# An antibody interface with ribosomal protein L18e

A surface that mixes exposed hydrophobic side chains with clustered charges poses an awkward chemical problem. A binder has to cover the nonpolar groups without stranding their charged neighbors away from water. The site considered here, on the archaeal 50S ribosomal protein L18e, combined a hydrophobic helical face with many arginines and lysines and a few acidic residues.

Target sequence: MKEKKENKNSKSAFWERAFSLLQKPRRSKKGMNLSRLSSITKEGDTVLVTDKLLGSGKMTHKLTIACDRFSASASALLKKAGCKVQSIAQLRKENPKGTGVMLVK

Starting antibody Fv, heavy and light variable domains: VH: QVQLQQPGAELVKPGTSMKLSCKASGYTDGITLMHWVKQRPGQGLEWIGMILEQIEMGKYNENFKSKATLTVDKSSSTAYMQFSSLTSEDSAVYYCVRQLLPDYPDEPSKVYWGQGTTLTVSS VL: DIVLTQSPASLAVSLGQRATISCRASESLIKDGNNQLHWYQQKPGQPPKLLIFRASNLESGIPVRFSGSGSRTDFTLTINPVEADDVATYYCHQTRSLPQTFGSGTKLEIK

Co-folded model of the target and the binder:
């Protein structure tokens, strides 16, 4: 057996909070634009974005970003800014405890 | 239009392991949960667990935690429930239920049921 | 686990009359200002069909003769008037806490 399996008894406070937050309806119709994301983050941060990323504004530093909902322009702009973009599921596989990850709305 | 496709019936021998599949079709966006529900003949409904598709993280009814493992395959839009070591007590209809969470607080979730798979575990 | 107690277990009602089905929860089903109690209808060989969500909201496509009422721990499904198509088993379902749980069901028949 070489296939990695999820440990059903493992708990992570970060992923429990992410699980809960992802289920809640948002109070705003706005997505997360790149300027807003840039303003709340710093160079080299790893972030989980629970909202849709929109291609308006500018990203001014490099991030590792986990998000599953992008406008086409947002994904392209983030990659041009040197950001690592990945799915939320992939971030969970790579970081099952969520250590050092910023959860943003 | 969201639709869920499940095999109608499965006949298996005790002690085997198998996966039940639930293929989602139709347009969806937003946050989604896939639930699984068991119904034994002439009996009520039991919630097995759910998986949040976006993070592939499951939550389980304690009574099913050792019996069932929930997964998703995003490339095929298919959710799976894998059984460990089947017994005759596992004979039942199994439903998948997809919950589309709203983006806005004043909207209800949309809930879609599969037609169910009748699993018969017999020697 | 939240226990949902349905009563009666079975009910026979004449066509055109009112059917009332009760569901009592072992603890409050309020979450974020809403009752997390739902009603389902199930006919043999079919999956459950949602009738009422969050105690009192009629699902799209469900006839207005179905209604839900109650709050916190005590809930009622009312069918008025009962029609032949309503022969089914009815379940209450709570989503306030994990594990989600269902009532044991109420079978409705026409007498």
């Amino acid at each position: 057996m070489k296939e990695k399996k999820e440990n059903k008894n493992s708990k992570s406070a970060f992923w429990e909070r992410a699980f809960s937050l992802l289920q809640k309806p948002r109070r705003s119709k706005k997505g997360m634009n790149l300027s807003r994301l840039s303003s709340i983050t710093k160079e080299g941060d790893t972030v989980l974005v629970t909202d849709k990323l929109l291609g308006s504004g500018k990203m001014t530093h490099k991030l590792t970003i986990a998000c599953d909902r992008f406008s086409a322009s947002a994904s392209a702009l983030l990659k041009k800014a040197g950001c690592k973009v990945q799915s939320i599921a992939q971030l969970r596989k790579e970081n099952p405890k969520g250590t050092g990850v910023m959860l943003v709305k | 239009q969201v639709q869920l496709q499940q095999p109608g019936a499965e006949l298996v021998k005790p002690g085997t392991s198998m996966k039940l599949s639930c293929k989602a079709s139709g347009y969806t966006d937003g946050i989604t949960l896939m639930h699984w529900v068991k119904q034994r003949p002439g009996q009520g409904l039991e919630w097995i667990g759910m998986i949040l598709e976006q993070i592939e993280m499951g939550k389980y009814n304690e009574n099913f935690k050792s019996k069932a493992t929930l997964t998703v395959d995003k490339s095929s839009s298919t959710a799976y429930m894998q059984f460990s070591s089947l017994t005759s007590e596992d004979s039942a209809v199994y439903y998948c239920v997809r919950q589309l969470l709203p983006d806005y607080p004043d909207e209800p979730s949309k809930v879609y049921w599969g037609q169910g798979t009748t699993l018969t575990v017999s020697s | 686990d939240i226990v949902l107690t349905q009563s009666p277990a079975s009910l026979a009602v004449s066509l055109g009359q009112r059917a009332t089905i009760s569901c009592r929860a072992s603890e409050s089903l309020i979450k974020d200002g809403n009752n997390q109690l739902h009603w389902y209808q199930q006919k043999p060989g079919q999956p459950p069909k949602l009738l009422i969500f969050r105690a009192s909201n009629l699902e799209s496509g469900i006839p207005v003769r179905f209604s839900g009422s109650g709050s916190r721990t005590d809930f009622t499904l009312t069918i008025n008037p009962v029609e032949a198509d309503d022969v089914a088993t009815y379940y209450c379902h709570q989503t306030r806490s994990l594990p989600q749980t269902f009532g044991s069901g109420t079978k409705l028949e026409i007498k």

Every structure and effect described here was predicted, and none rests on a binding measurement. Residues are numbered sequentially along each chain. Binder residues are marked by chain, and all swaps were in the heavy chain. Each variant was built on, and compared with, the best design so far, called the reference.

At the start, the heavy CDR-H2 loop covered target Trp15, Phe19 and Leu22, while CDR-H3 ran along the basic stretch from target Pro25 to Lys29. Heavy framework residues met target Lys8.

## The CDR-H3 and CDR-H2 loops

Carrying Y104F, the binder was predicted to bind much like the reference. Heavy Tyr104 had packed against target Lys29, and phenylalanine did the same, suggesting that the hydroxyl contributed little. The swap was not kept.

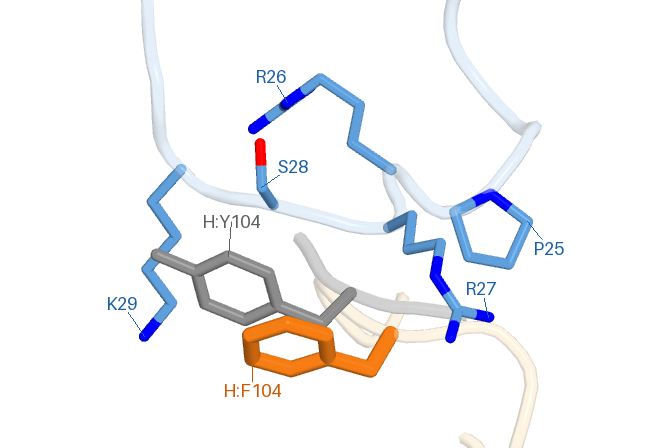
Heavy Y104F beside target Pro25 to Lys29, with the old side chain in gray, the new one in orange and target residues in blue. The close-ups each come from a single predicted structure, whose polar contacts are dashed; the text goes by what most predictions agree on, which may be fewer bonds.

Due to L52T, the modelled interaction was severely undermined. Heavy Leu52 had lain against target Phe19 and Gln23, whereas threonine reached only Phe19. Heavy Ile55 also lost Phe19, and heavy Gln54 lost its backbone hydrogen bond to target Ala89. New contacts with target Arg69 and Asn9 did not compensate. A shorter, more polar side chain probably filled this hydrophobic spot poorly, and leucine stayed.

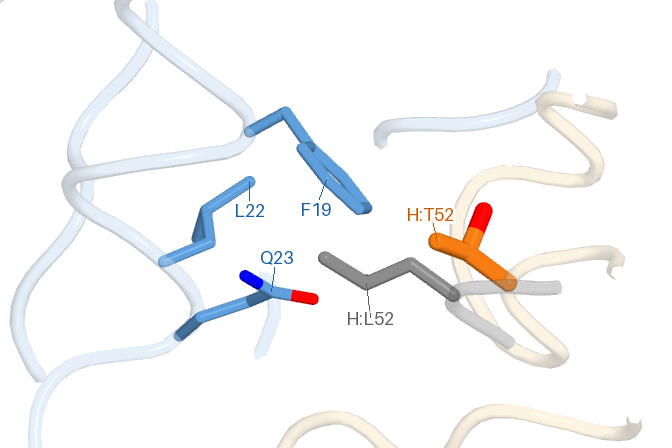
Heavy L52T with target Phe19, Leu22 and Gln23.

G58R and P105I together yielded a binder expected to grip the target less firmly than the reference. Heavy Gly58 had only grazed target Glu6, and arginine there brought a positive charge close to target Arg92. Heavy Ile105 kept the proline's contact with target Pro25 but traded packing on Arg27 for a backbone hydrogen bond to Arg26. Charge repulsion was a plausible cause, though neither swap was tested alone. Both were dropped.

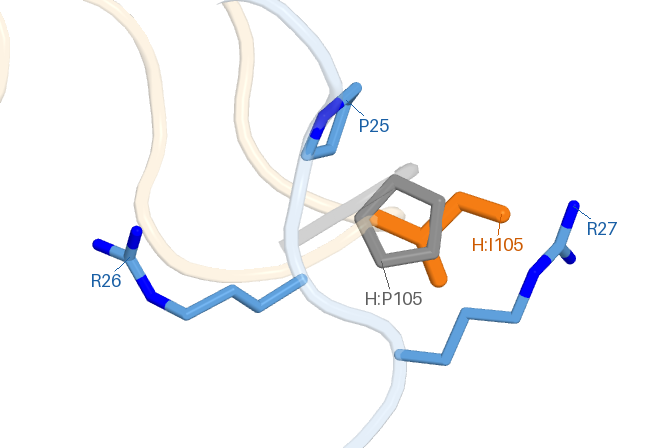
Heavy P105I with target Pro25, Arg26 and Arg27.

Carrying M57E and K59T, the binder was predicted to bind far worse, and it could not be placed on the target with confidence. In the reference, heavy Met57 had nestled among target Trp15, Glu16, Phe19 and Arg92, while heavy Lys59 paired with Glu16 and leaned on Phe19. The discarded pair may have cost both hydrophobic cover and a salt bridge, while putting an acid near target Glu16.

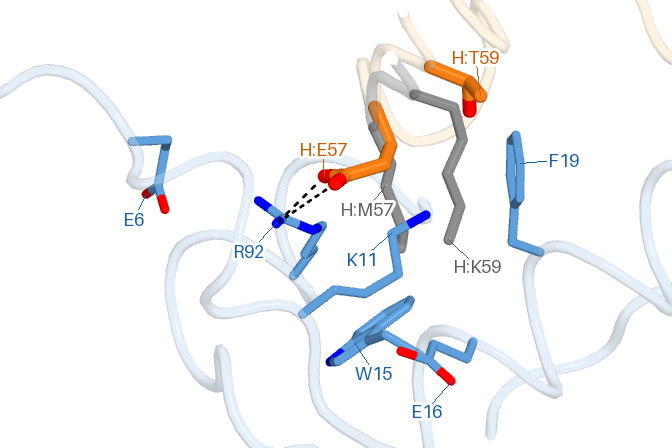
Heavy M57E and K59T with target Glu6, Lys11, Trp15, Glu16, Phe19 and Arg92.

## CDR-H3 along the basic stretch

Due to Y104G and P105Y, the computed interaction was reinforced, and this variant became the reference. Heavy Gly104 gave up the ring's contact with target Lys29, while heavy Tyr105 packed on target Pro25 and Ser28, where proline had met Pro25 and Arg27. The backbone pairing also moved: heavy Pro102 now hydrogen-bonded to target Arg26, and heavy Asp103 switched from Arg26 to Arg27. Adding a glycine and removing a proline may have freed the loop to fit more closely, but the credit belonged to the pair.

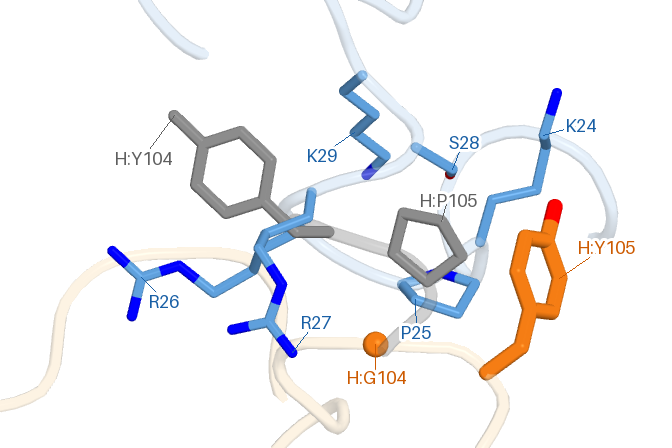
Heavy Y104G and P105Y along target Lys24 to Lys29.

D103T with E107G yielded a binder predicted to hold the target less firmly, and neither swap was retained. Heavy Asp103 had formed a salt bridge with target Arg26, and heavy Glu107 another with Arg27. Threonine preserved the backbone hydrogen bond to Arg27, but both ion pairs vanished and glycine made no lasting contact. The loop apparently benefited from negative charge opposite these arginines.

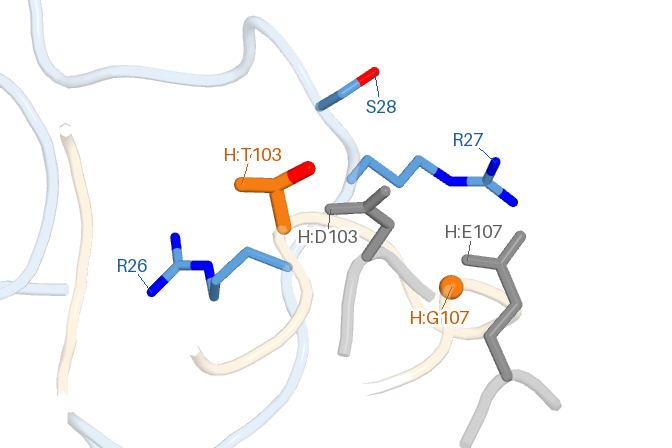
Heavy D103T and E107G with target Arg26, Arg27 and Ser28.

## The helical face around target Phe19

Carrying I55R and L101T, the binder was expected to bind far worse than the reference, and no reliable complex emerged. Heavy Ile55 had sat against target Phe19, Leu22 and Ile88, and heavy Leu101 against target Gln23. An arginine among those nonpolar groups would be costly to strip of water, although the threonine's share of the loss remained unknown. Both swaps were rejected.

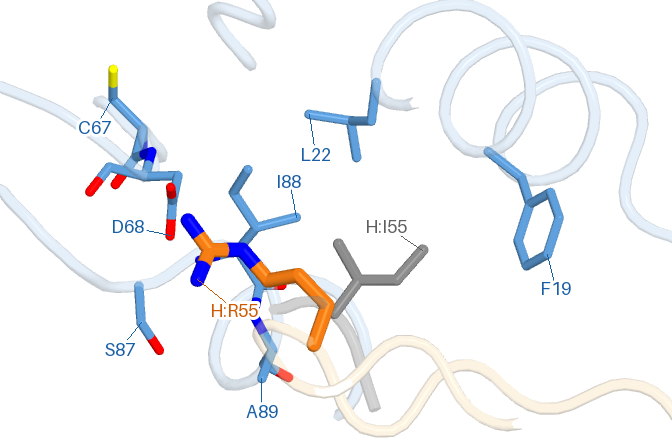
Heavy I55R, laid onto the earlier design's pose, with target Phe19, Leu22, Cys67, Asp68, Ser87, Ile88 and Ala89.

Due to M57K and Y105N, the predicted interaction was greatly weakened, and the pair was set aside. Like methionine, heavy Lys57 packed on target Trp15, Phe19 and Arg92. It gained a salt bridge to target Glu16, but its charge also lay near Arg92. Heavy Asn105 merely brushed the loop on which tyrosine had packed. The binder shifted, separating heavy Ile55 from target Leu22 and breaking the backbone bond from heavy Pro102 to target Arg26. Whichever swap was responsible, the new salt bridge did not offset it.

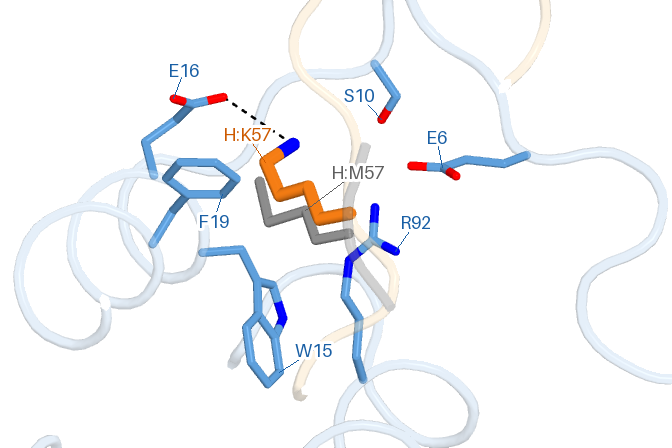
Heavy M57K with target Glu6, Ser10, Trp15, Glu16, Phe19 and Arg92.

L52Y yielded a binder modelled to grip far less firmly than the reference. Heavy Leu52, by now resting on target Phe19 and Leu22, gave way to a ring that met Phe19 and Gln23. Heavy Met57 lost target Trp15, and heavy Gln54 lost target Asp68. Since both the smaller threonine and the larger tyrosine fared badly, this position seemed to need leucine's size and nonpolar character. Leucine again stayed.

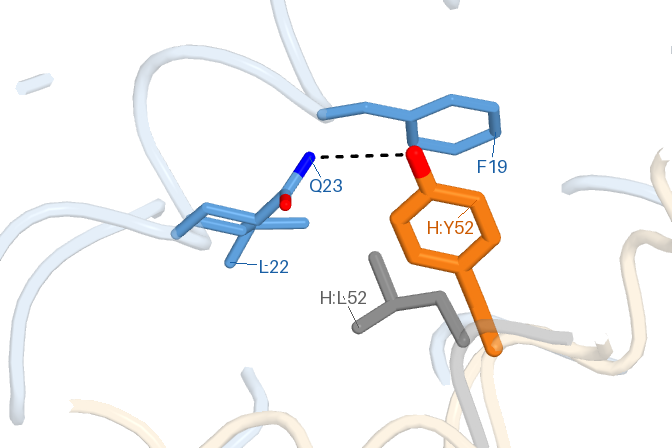
Heavy L52Y with target Phe19, Leu22 and Gln23.

## The approach to the CDR-H3 tip

Carrying L101P, the binder was predicted to bind better, and it became the reference. Heavy Leu101 had packed on target Gln23, whereas proline only skimmed Gln23, Lys24 and Arg26. Heavy Ile55 also lost target Leu22, and heavy Lys110 approached the like-charged target Arg26. The contacts therefore did not explain the gain. Proline restricts the backbone and might have held the loop in a suitable shape.

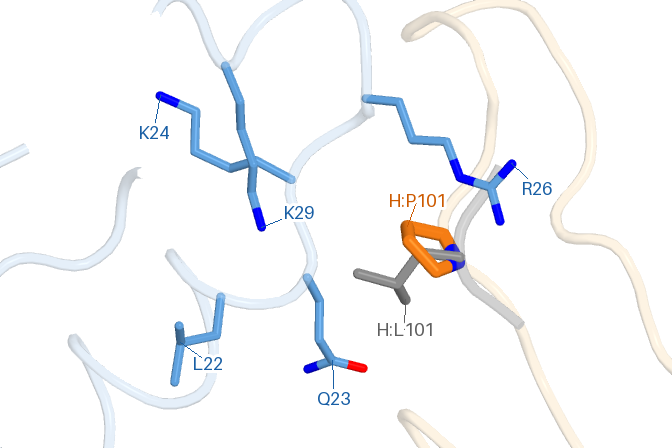
Heavy L101P with target Leu22, Gln23, Lys24, Arg26 and Lys29.

Due to P102Y, the modelled interaction was badly undermined, so the proline was retained. Heavy Pro102 had packed on target Pro25 and made a backbone hydrogen bond to Arg26. Tyrosine lost that bond and scarcely reached Pro25, while the salt bridge from heavy Asp103 moved from target Arg26 to Arg27. The compact, rigid proline probably helped align the two backbones.

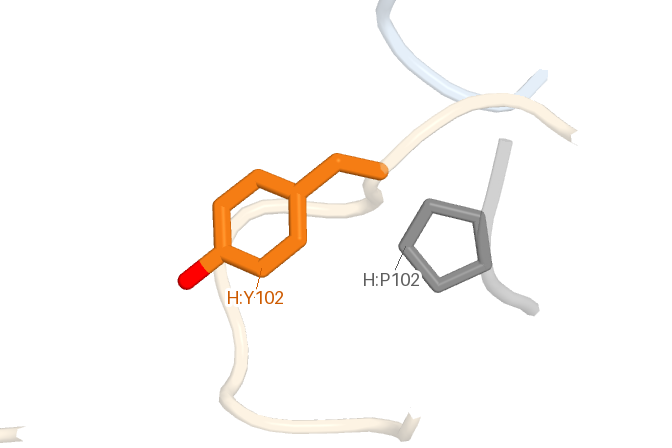
Heavy P102Y, with the old binder laid onto the new pose and no target residue close enough to be drawn.

## The edges of the interface

D29N and G58D yielded a binder expected to grip less firmly, and both were dropped. Heavy Asp29 had been in slight contact with target Arg26, and asparagine was similarly marginal at target Arg69. Heavy Gly58 had grazed target Asn9, while aspartate found no stable partner. These faint contacts explained little. Both variants that replaced Gly58 lost ground, hinting at a backbone preference for glycine, but each carried a second swap.

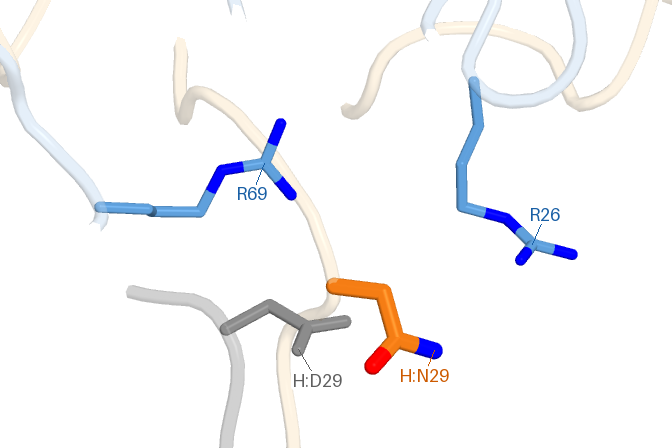
Heavy D29N with target Arg26 and Arg69.

Carrying Q54V, the binder was predicted to bind about as well as the reference. Valine kept the contact of heavy Gln54 with target Asp68 and added target Leu22, which heavy Ile55 also regained. The extra nonpolar packing brought no clear benefit, and the reference was unchanged.

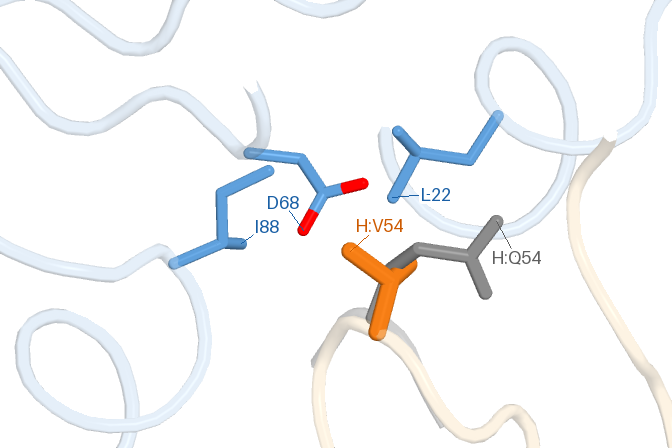
Heavy Q54V with target Leu22, Asp68 and Ile88.

Due to Q54Y and D103N, the computed interaction was sharply weakened, and neither was adopted. Heavy Tyr54 extended the glutamine's packing on target Asp68 to Arg69. Heavy Asn103 kept its backbone bond to target Arg27 but lost the salt bridge to Arg26. That loss echoed the earlier variant containing D103T, although the bulky tyrosine could also have been at fault.

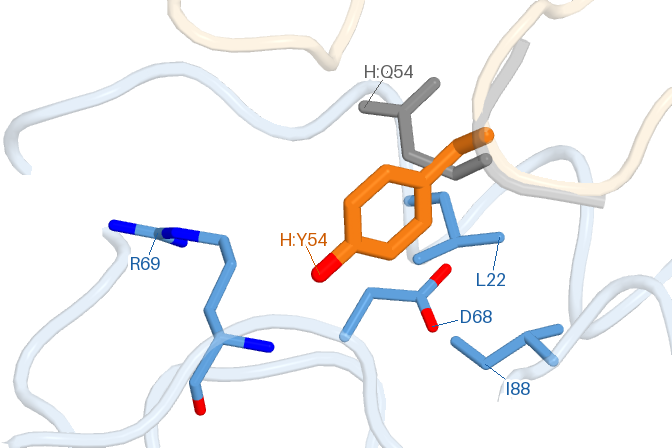
Heavy Q54Y with target Leu22, Asp68, Arg69 and Ile88.

Y105T yielded a binder predicted to grip about as firmly as the reference, and it was not carried forward. Heavy Tyr105 had packed on target Pro25 and Ser28, while threonine hardly reached Pro25. The ring thus appeared dispensable in this version of the loop. In hindsight, that cast suspicion on M57K in the variant that also carried Y105N.

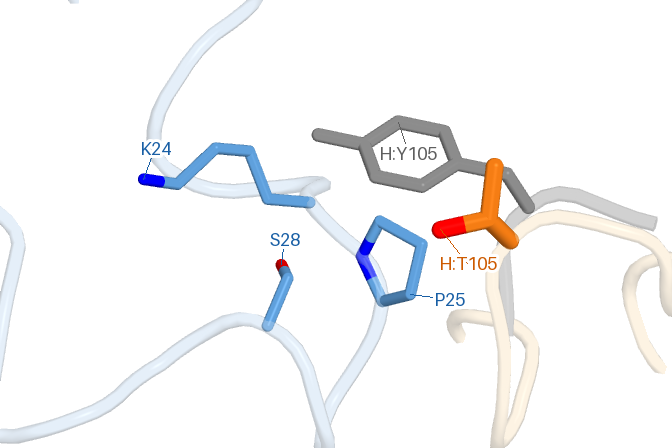
Heavy Y105T with target Lys24, Pro25 and Ser28.

Carrying I31R and Q54V, the binder was predicted to bind better, and both swaps were kept. Heavy Ile31 had made no persistent contact in the reference. Arginine packed on target Leu22 and Arg69, formed a salt bridge with Asp68 and hydrogen-bonded to the backbone of Thr50, despite the nearby positive charges of Lys29 and Arg69. Heavy Val54 packed on target Leu22 and Asp68 and made a backbone bond to Ala89. Heavy Asp29 paired with target Arg69, while heavy Lys74 lost its pairing with Asp68. Because Q54V alone had changed little, the gain probably came from the arginine, perhaps with help from the valine.

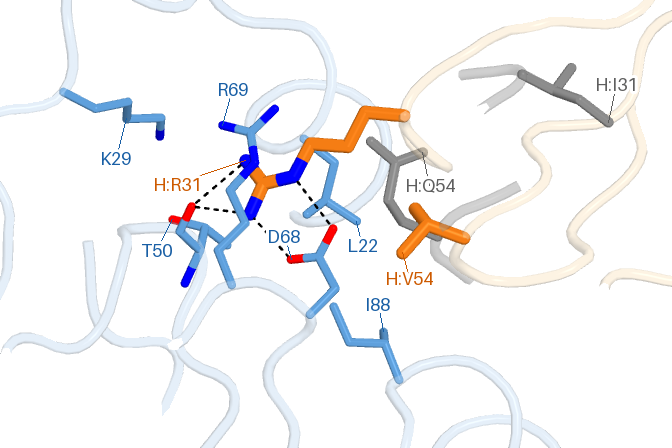
Heavy I31R and Q54V with target Leu22, Lys29, Thr50, Asp68, Arg69 and Ile88.

## The interface as a whole

The best design carried heavy I31R, Q54V, L101P, Y104G and P105Y, with the light chain unchanged. Its interface was modelled with confidence, and it was predicted to bind far better than the starting antibody.

Final sequence: VH: QVQLQQPGAELVKPGTSMKLSCKASGYTDGRTLMHWVKQRPGQGLEWIGMILEVIEMGKYNENFKSKATLTVDKSSSTAYMQFSSLTSEDSAVYYCVRQLPPDGYDEPSKVYWGQGTTLTVSS VL: DIVLTQSPASLAVSLGQRATISCRASESLIKDGNNQLHWYQQKPGQPPKLLIFRASNLESGIPVRFSGSGSRTDFTLTINPVEADDVATYYCHQTRSLPQTFGSGTKLEIK

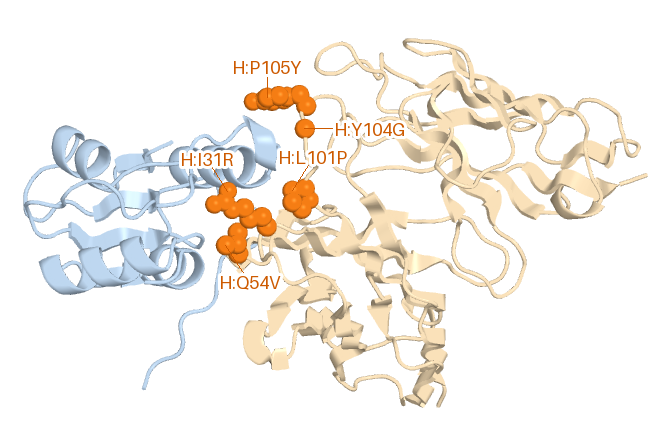
The final complex, with the target in pale blue, the binder in pale orange and side chains that differ from the start as orange spheres.

The predictions favored a nonpolar core over target Trp15, Phe19, Leu22 and Ile88, supplied by heavy Leu52, Ile55 and Met57, with heavy Lys59 alongside to meet target Glu16. Along target Pro25 to Arg27, they favored backbone pairing, prolines at heavy 101 and 102, and acids at heavy 103 and 107 facing the arginines. At the rim, they favored heavy Arg31, long enough to reach target Asp68 and the Thr50 backbone. Heavy 54 accepted glutamine or valine, and aromatic rings at heavy 104 and 105 appeared optional.

The predictions argued against threonine or tyrosine at heavy 52 and against tyrosine at heavy 102. On the less certain evidence of paired swaps, they also argued against charging heavy 55 or 57, placing positive charge beside target Arg92, replacing heavy Gly58, or neutralizing heavy Asp103.